# Reviewing a nanobody against the DUF6396 domain-containing protein of *Comamonas* sp. NoAH

Target, DUF6396 domain-containing protein: ADLGSPDGQAHVGDILIFDFKKRELGKSMLECAVAQNSALAAKNLADYHLIVSKDLALMLQALQKSTELGNSMAAFSLYRIFKSGDTGISEHAPITIDLERSRRYKKISDVLDQKPGAQLPEINSIVPLPPAPLPEWDGSFSFQRQPSAQ

Starting nanobody, numbered sequentially from its first residue: QVQLQESGGGLVQAGGSLRLSCAASERISSFYSVGWFRQAPGREREFLAQILIKYNYTYYAESVKDRTTISRDNAKNTVYLEMNNLNADDTGIYFCAATKYFGLVSSEEYDYWGQGTQVTVSS

Structure prediction before any mutation:
């Protein structure tokens, strides 16, 4: 495997954090891989924030970034989190249930499943994380809209 | 298709212990989480324990954490639940469940379920 690739760096970062307890080095490697557009590294960073730092705001931000980069599983996780308010592992206060955010993340998850390789750079105009209010949304994605006949 | 199969249930004396096994039809490393739940007659399904497979990270319901252990054996493709000091309130059907997604303690978060194994605690 190409361990210099962003997804390879995501794998090495996880090993450093969880197997070798080199938490700062592993976290830095994940952050570098996210900067190179690794959706996997962003997801692994969310796991780091859930398990190690126990910072739920940063965990949500990492899941949002992973979703932006096209990870349908990260979107599905956000759907579940806002549907239930329960992240499972944290003993911190539950995340406030928000069924409309949950519904939007489910639609995003479904679309990303159907279109491998798609990314969602406009995610914060559709479903920004709290405390930002939800904007109005027509249910469409930029990559699904047909160009105007010109 | 993912299939999960529980085993190790049956009749157990009060004060005794149980060890349940959950065998998976695919590698357990493909799951994010495997969990154990139980359902007593007339009661809602209750979360007991979960393990984040990749991280070997465990989490337990507060009501059982002092006497419960969840563990995995990747080579045998199996997750285990051990529980000690059983009493009549532990009687019920025990289910293993798995998910490939983040978000963990609610039964709605688990996509694949075993058929369940009955545990009956007698005095």
């Amino acid at each position: 495997a190409d361990l210099g690739s962003p997804d390879g760096q995501a794998h090495v970062g996880d090993i450093l954090i969880f197997d070798f307890k080199k938490r700062e080095l592993g976290k830095s490697m994940l952050e570098c891989a996210v900067a190179q557009n690794s959706a996997l590294a962003a997801k692994n960073l969310a796991d780091y924030h859930l398990i190690v730092s126990k910072d739920l705001a940063l965990m949500l931000q990492a899941l949002q970034k992973s979703t932006e980069l096209g990870n349908s599983m990260a979107a599905f996780s956000l759907y579940r989190i806002f549907k239930s308010g329960d992240t499972g592992i944290s003993e911190h206060a539950p995340i406030t249930i928000d069924l409309e955010r949950s519904r939007r993340y489910k639609k995003i998850s479904d679309v990303l499943d159907q279109k491998p390789g798609a990314q969602l750079p406009e995610i914060n105009s559709i479903v920004p994380l709290p405390p930002a209010p939800l904007p109005e949304w027509d249910g469409s994605f930029s990559f699904q809209r047909q160009p105007s006949a010109q | 298709q993912v299939q999960l199969q529980e085993s190790g249930g049956g009749l157990v004396q009060a004060g005794g212990s149980l060890r349940l096994s959950c065998a998976a039809s695919e590698r357990i490393s493909s799951f994010y989480s495997v969990g154990w739940f139980r359902q007593a007659p007339g009661r809602e399904r209750e979360f007991l324990a979960q393990i984040l497979i990749k991280y070997n990270y465990t989490y337990y319901a507060e009501s059982v954490k002092d006497r419960t252990t969840i563990s995995r054996d990747n080579a045998k493709n199996t997750v285990y639940l051990e529980m000690n000091n059983l009493n009549a309130d532990d009687t019920g059907i025990y289910f293993c469940a798995a998910t490939k997604y983040f978000g963990l303690v609610s039964s709605e978060e688990y996509d694949y379920w075993g058929q369940g194994t009955q545990v009956t605690v007698s005095s």

All structures and binding outcomes here are computed, and none has been tested by experiment.

## CDR2 and CDR1 beside D14 and D47

The first variant carries the mutation Y to L at position 55, in CDR2. In terms of binding, Y55L is predicted to be a step backward from the reference, which stays as the starting design. There, the binder's Y55 hydrogen-bonds to target D14 and D47 and packs against F18, D47 and I51. The model of the variant is too uncertain to read new contacts from. A likely reason for the decline is that leucine is greasy but has no hydroxyl, so it cannot hydrogen-bond to the two acids.

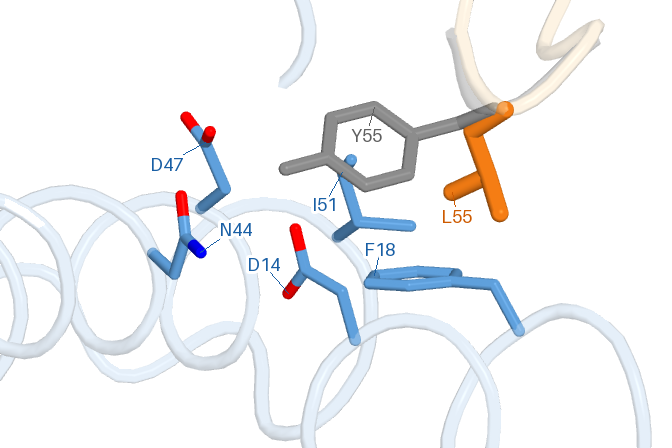
Close-up of Y55L, laid onto the earlier design's pose, with target residues D14, F18, N44, D47 and I51; the old side chain is gray, the new one orange and the target blue. Here and below, any dashes link polar atoms that lie close in one sampled model; a bond that most other predictions lack is treated as absent in the text.

Next is Y to E at position 32, in CDR1. The interaction between the target and the Y32E variant is expected to suffer, and the reference is unchanged. The binder's Y32 hydrogen-bonds to target D47. E32 instead forms a salt bridge with target K43, but it also places a negative charge close to D47. Repulsion between those like charges probably outweighs the new salt bridge. Further off, binder F102 loses its packing on I81, and V105 its packing on D86.

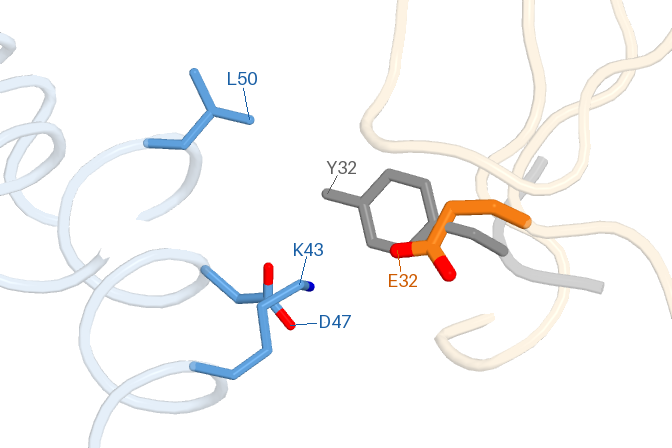
Close-up of Y32E with target residues K43, D47 and L50.

## Around M73, F76 and I51

The following variant changes Y to W at position 101, in CDR3. The short version for Y101W: likely worse binding, so the starting design remains the reference. The binder's Y101 packs on target M73 and F76. W101 keeps both contacts and adds packing on R80, yet binder T99 loses its hydrogen bond to that same arginine. One inference is that the larger ring disturbs its surroundings by more than its extra contact is worth.

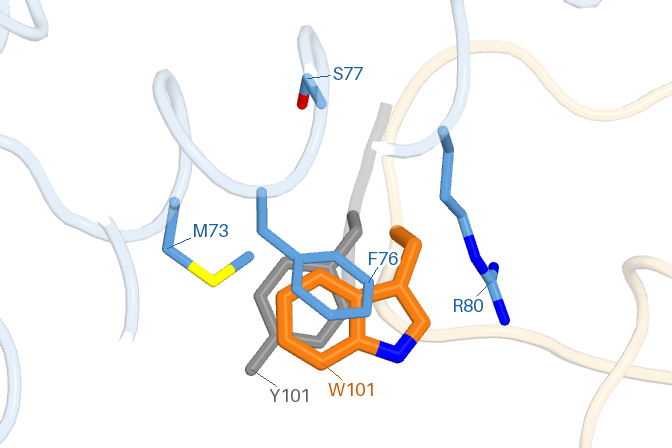
Close-up of Y101W with target residues M73, F76, S77 and R80.

Back in CDR2, a variant changes L to P at position 52. In terms of binding, L52P is predicted to be a large step backward, and it is not carried forward. In the reference, the binder's L52 packs on target I51, one greasy side chain against another. The variant gives no reliable placement, so its contacts cannot explain the drop. Proline's rigid backbone may not suit this stretch of CDR2.

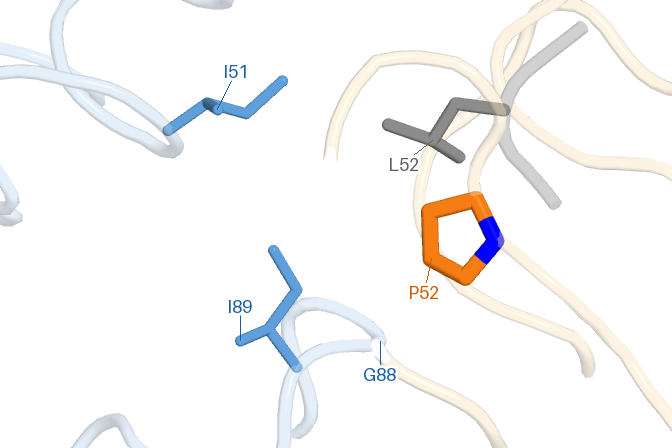
Close-up of L52P with target residues I51, G88 and I89.

Position 101 is changed again, this time Y to R. The interaction between the target and the Y101R variant is predicted to suffer badly, and the reference stays put. The packing of Y101 on target M73 and F76 can no longer be relied on, because the model does not settle on a trustworthy arrangement. The probable cause is charge: arginine brings a positive group to a greasy patch that has the target's own R80 nearby.

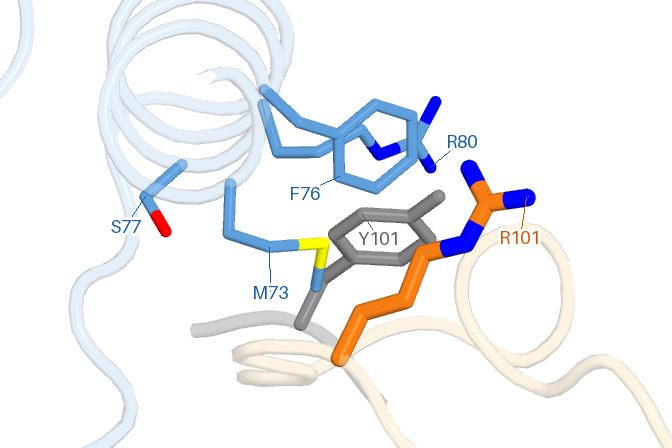
Close-up of Y101R with target residues M73, F76, S77 and R80.

## CDR3 facing T87 and R80

The next variant has G to A at position 103, in CDR3. The short version for G103A: likely better binding, and the variant becomes the new reference. G103 makes only slight contact with target T87, and A103 makes no lasting contact at all. Elsewhere, binder L104 gains packing on target L50, while binder E109 loses its salt bridge with R80. These contacts do not clearly account for the gain. Alanine is less flexible than glycine, which might steady the loop, but that is only a possibility.

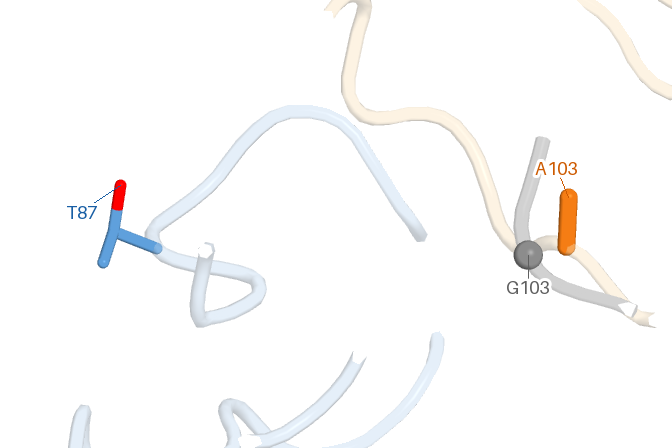
Close-up of G103A with target residue T87.

Near the end of CDR3, a variant changes D to V at position 111. In terms of binding, D111V is predicted to be a large step backward from the reference, which keeps its aspartate. The binder's D111 forms a salt bridge with target R80. Valine has no charge and cannot replace it, which probably explains much of the loss. The modelled pose of the variant is too unsure to show what takes its place.

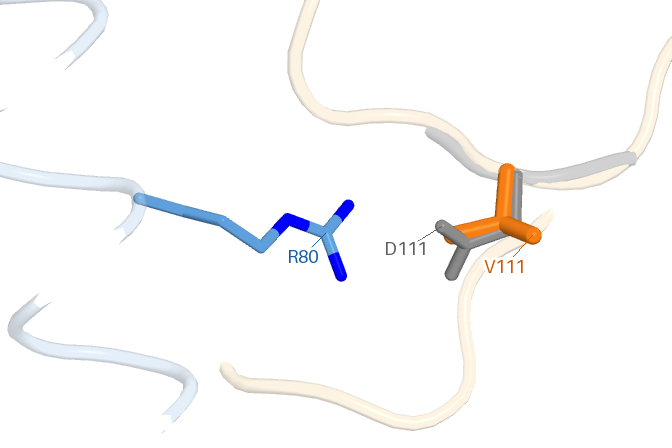
Close-up of D111V, laid onto the earlier design's pose, with target residue R80.

Position 109, also in CDR3, changes from E to N. The interaction between the target and the E109N variant is predicted to benefit, and this design is the new reference. Both side chains hydrogen-bond to target S84 and pack on R80, and the backbone at 109 keeps its hydrogen bond to R80. N109 adds a hydrogen bond to D86. A fair inference is that a neutral amide sits more comfortably beside that acid than a glutamate does.

The rest of the loop shifts too. The backbones of F102, L104 and S106 gain hydrogen bonds, the first to R80 and the others to D86. Against that, Y32 loses its hydrogen bond to D47, and F102 its packing on L50 and M59.

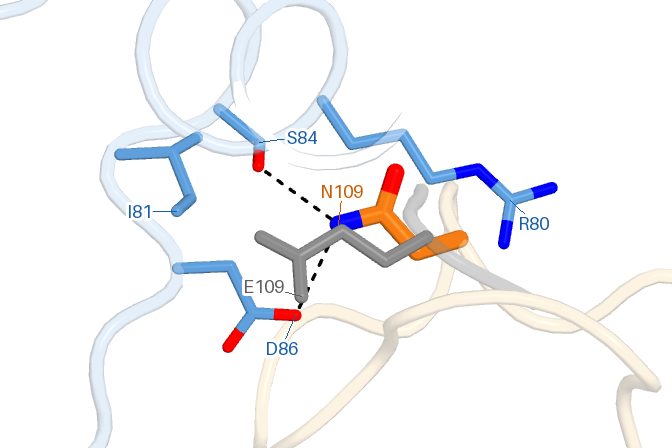
Close-up of E109N with target residues R80, I81, S84 and D86.

## CDR3 along D86, T87 and G88

At position 104, a variant changes L to F. The short version for L104F: likely better binding, and it replaces the reference. The binder's L104 packs on target L50, D86 and T87. F104 keeps L50 and T87 and exchanges the packing on D86 for G88, while its backbone stays hydrogen-bonded to D86. Binder F102 also gains packing on T87, though E108 loses its contact with S84. The larger, aromatic side chain probably fills this part of the surface better.

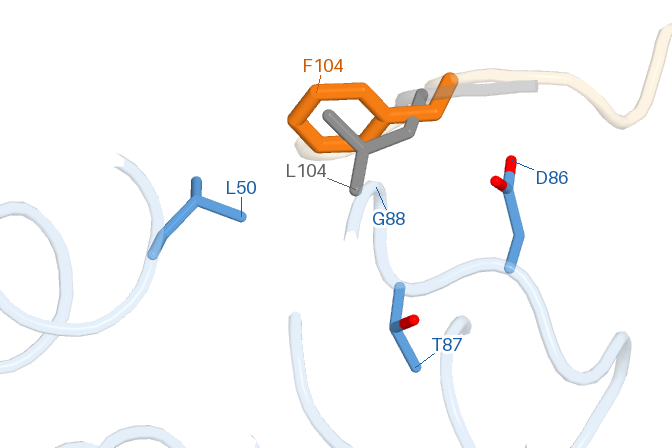
Close-up of L104F with target residues L50, D86, T87 and G88.

Position 109 comes up again, now N to M. In terms of binding, N109M is predicted to be a step backward from the reference, which keeps N109. The methionine still packs on target R80, and the backbone hydrogen bond there survives. What disappears is the pair of side-chain hydrogen bonds to S84 and D86. Methionine cannot readily replace them, which likely explains the decline.

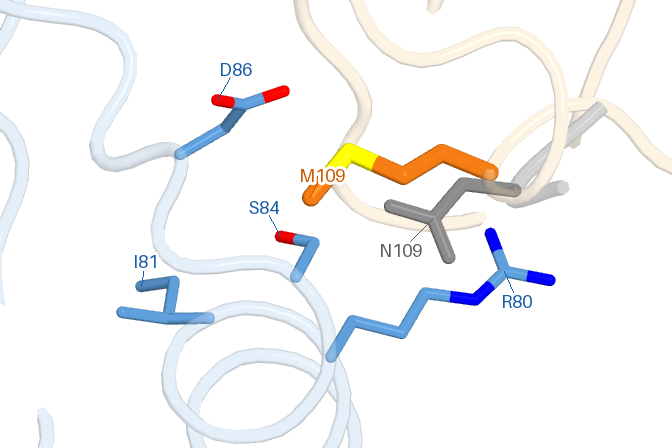
Close-up of N109M with target residues R80, I81, S84 and D86.

In CDR1, the next mutation is Y to F at position 32. The interaction between the target and the Y32F variant is predicted to be essentially unaffected, so the reference does not change. In this reference, Y32 touches target K43, D47 and L50 only lightly, and F32 touches the first two just as lightly. With so little contact at stake, a flat result is unsurprising.

Changes elsewhere go both ways. Binder Y59 gains packing on E91 and a hydrogen bond to its backbone, and E62 gains a hydrogen bond to H92. S106 loses its packing on D86, and N109 its hydrogen bond to D86.

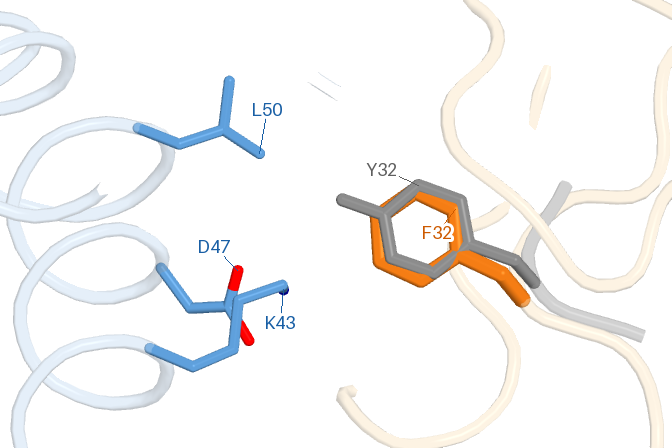
Close-up of Y32F with target residues K43, D47 and L50.

A double variant combines V to T at position 105 with S to R at position 106, both in CDR3. The short version for V105T with S106R: likely better binding, and the pair enters the reference. Both backbones keep their hydrogen bonds to target D86. T105 adds a side-chain hydrogen bond to D86 and packing on G88, whereas R106 packs on D86 much as S106 did. Binder Y57, Y59 and A103 all gain packing on I89. Threonine's hydroxyl suits a neighboring acid, but the two mutations were not separated, so neither can claim the gain.

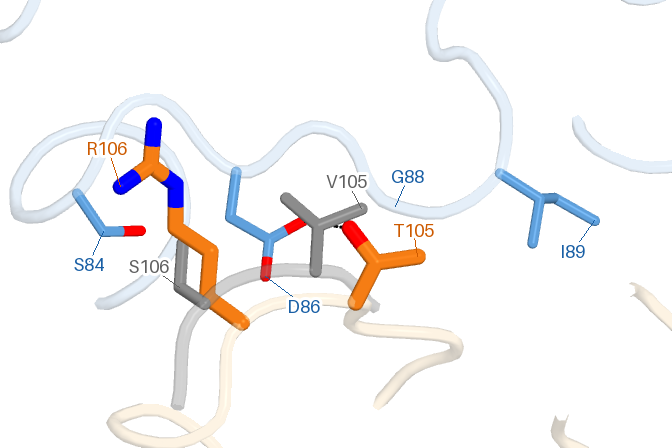
Close-up of V105T and S106R with target residues S84, D86, G88 and I89.

## CDR1 at D47, and F102 near L50 and M59

Y to F at position 32 now returns on the updated reference. In terms of binding, Y32F is again predicted to be neither a gain nor a loss, and Y32 is retained. This time the tyrosine has more to lose, since it both hydrogen-bonds to target D47 and packs on it. F32 keeps only the packing. The hydrogen bond therefore seems to add little to the prediction.

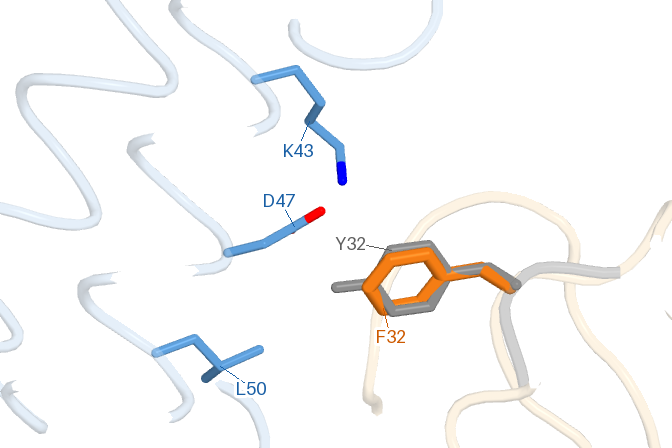
Close-up of Y32F on the updated reference, with target residues K43, D47 and L50.

In CDR3, F to G at position 102 follows. The interaction between the target and the F102G variant is predicted to be about as good as before, and the reference keeps F102. That phenylalanine packs on target L50, M59, I81 and T87, while G102 only grazes S77. Y57 and A103 also lose their packing on I89. In return, T99 gains a hydrogen bond to R80, and the backbone of A103 one to the backbone of G88. Those gains may offset the lost packing.

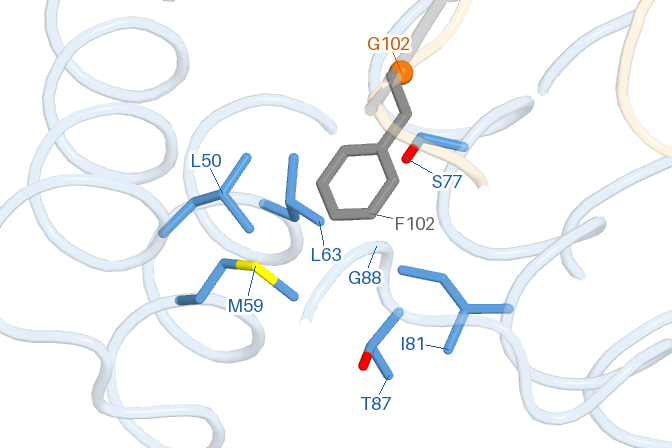
Close-up of F102G with target residues L50, M59, L63, S77, I81, T87 and G88.

The same position is then changed from F to L. The short version for F102L: likely worse binding, with no change to the reference. L102 makes only light contact with target L50, S77, I81 and D86. Y32 gains a hydrogen bond to K43, T99 one to R80, and F104 packing on L50. However, Y57 and Y59 lose their packing on I89, and Y101 its backbone hydrogen bond to S77. Lost bulk at 102 cannot be the whole story, because glycine removes more and holds level. The contacts leave that difference unresolved.

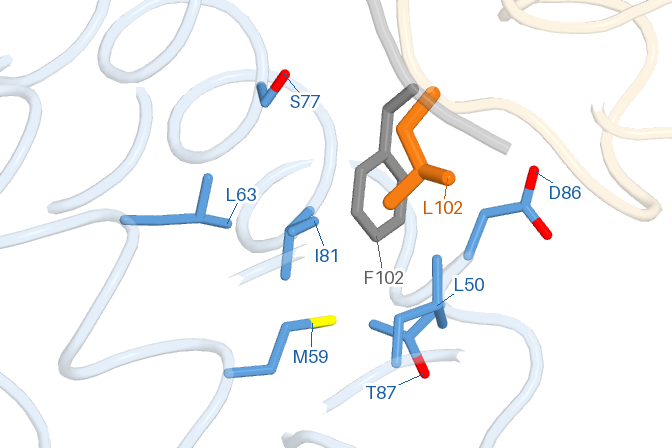
Close-up of F102L with target residues L50, M59, L63, S77, I81, D86 and T87.

Another double variant joins Y to G at position 32 with R to G at position 106. In terms of binding, Y32G with R106G is predicted to be a step backward, and the reference stands. G32 loses all lasting contact with target D47. G106 keeps its backbone hydrogen bond to D86 but not the packing. T99 gains a hydrogen bond to R80, while Y57 and Y59 lose packing on I89, and Y101 its backbone hydrogen bond to S77. Losing two side chains at once probably hurts, but the share of each is unknown.

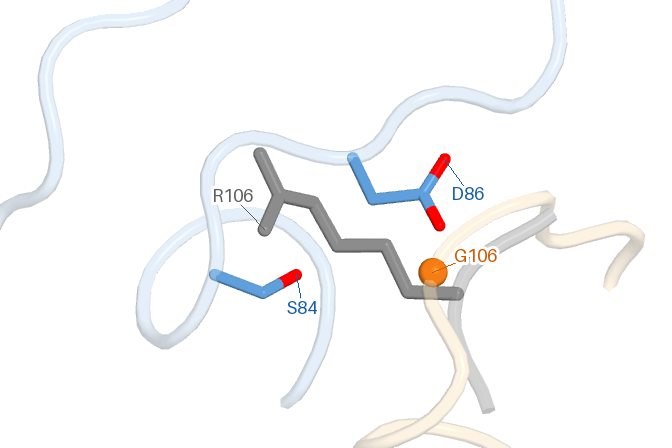
Close-up of R106G with target residues S84 and D86.

## The resulting design

The best design overall carries G103A, L104F, V105T, S106R and E109N. It is predicted to bind far better than the starting nanobody, with a confidently modelled interface.

Best design: QVQLQESGGGLVQAGGSLRLSCAASERISSFYSVGWFRQAPGREREFLAQILIKYNYTYYAESVKDRTTISRDNAKNTVYLEMNNLNADDTGIYFCAATKYFAFTRSENYDYWGQGTQVTVSS

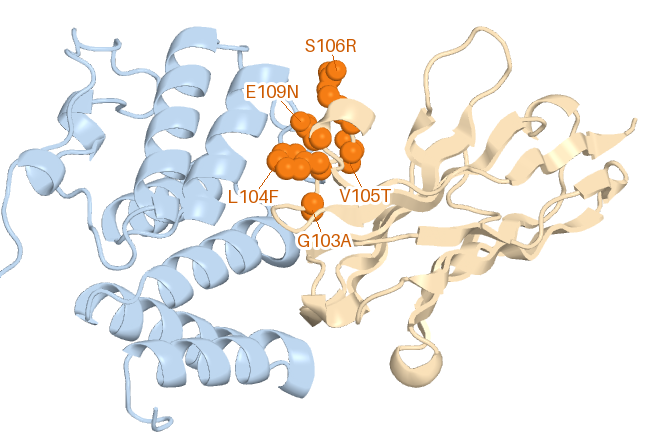
The whole complex, with the target in pale blue, the binder in pale orange and the side chains that differ from the start as orange spheres.

## What this target wants from a binder

The predictions favor a binder that matches greasy patches with greasy or aromatic side chains and gives each charged residue a suitable partner. In CDR2, Y55 serves D14, D47, F18 and I51 with a ring and a hydroxyl together, and leucine is a poor substitute. L52 should stay greasy against I51, and proline is best avoided. K54 pairs with D14, though no variant tests it.

At position 32, beside D47, tyrosine and phenylalanine look equivalent. A negative charge is unfavorable there, and glycine is doubtful, having been tried only alongside R106G. At 101, tyrosine suits M73 and F76 better than tryptophan, and far better than arginine.

R80 calls for an acid at 111. Position 109 favors asparagine, which can hydrogen-bond to S84 and D86, over glutamate or methionine. Alanine at 103 and phenylalanine at 104 are both favored over the original residues, though the reason at 103 is unclear. Threonine at 105 and arginine at 106 are supported only as a pair. Position 102 remains open: phenylalanine packs well, glycine is predicted to do equally well, and leucine does worse.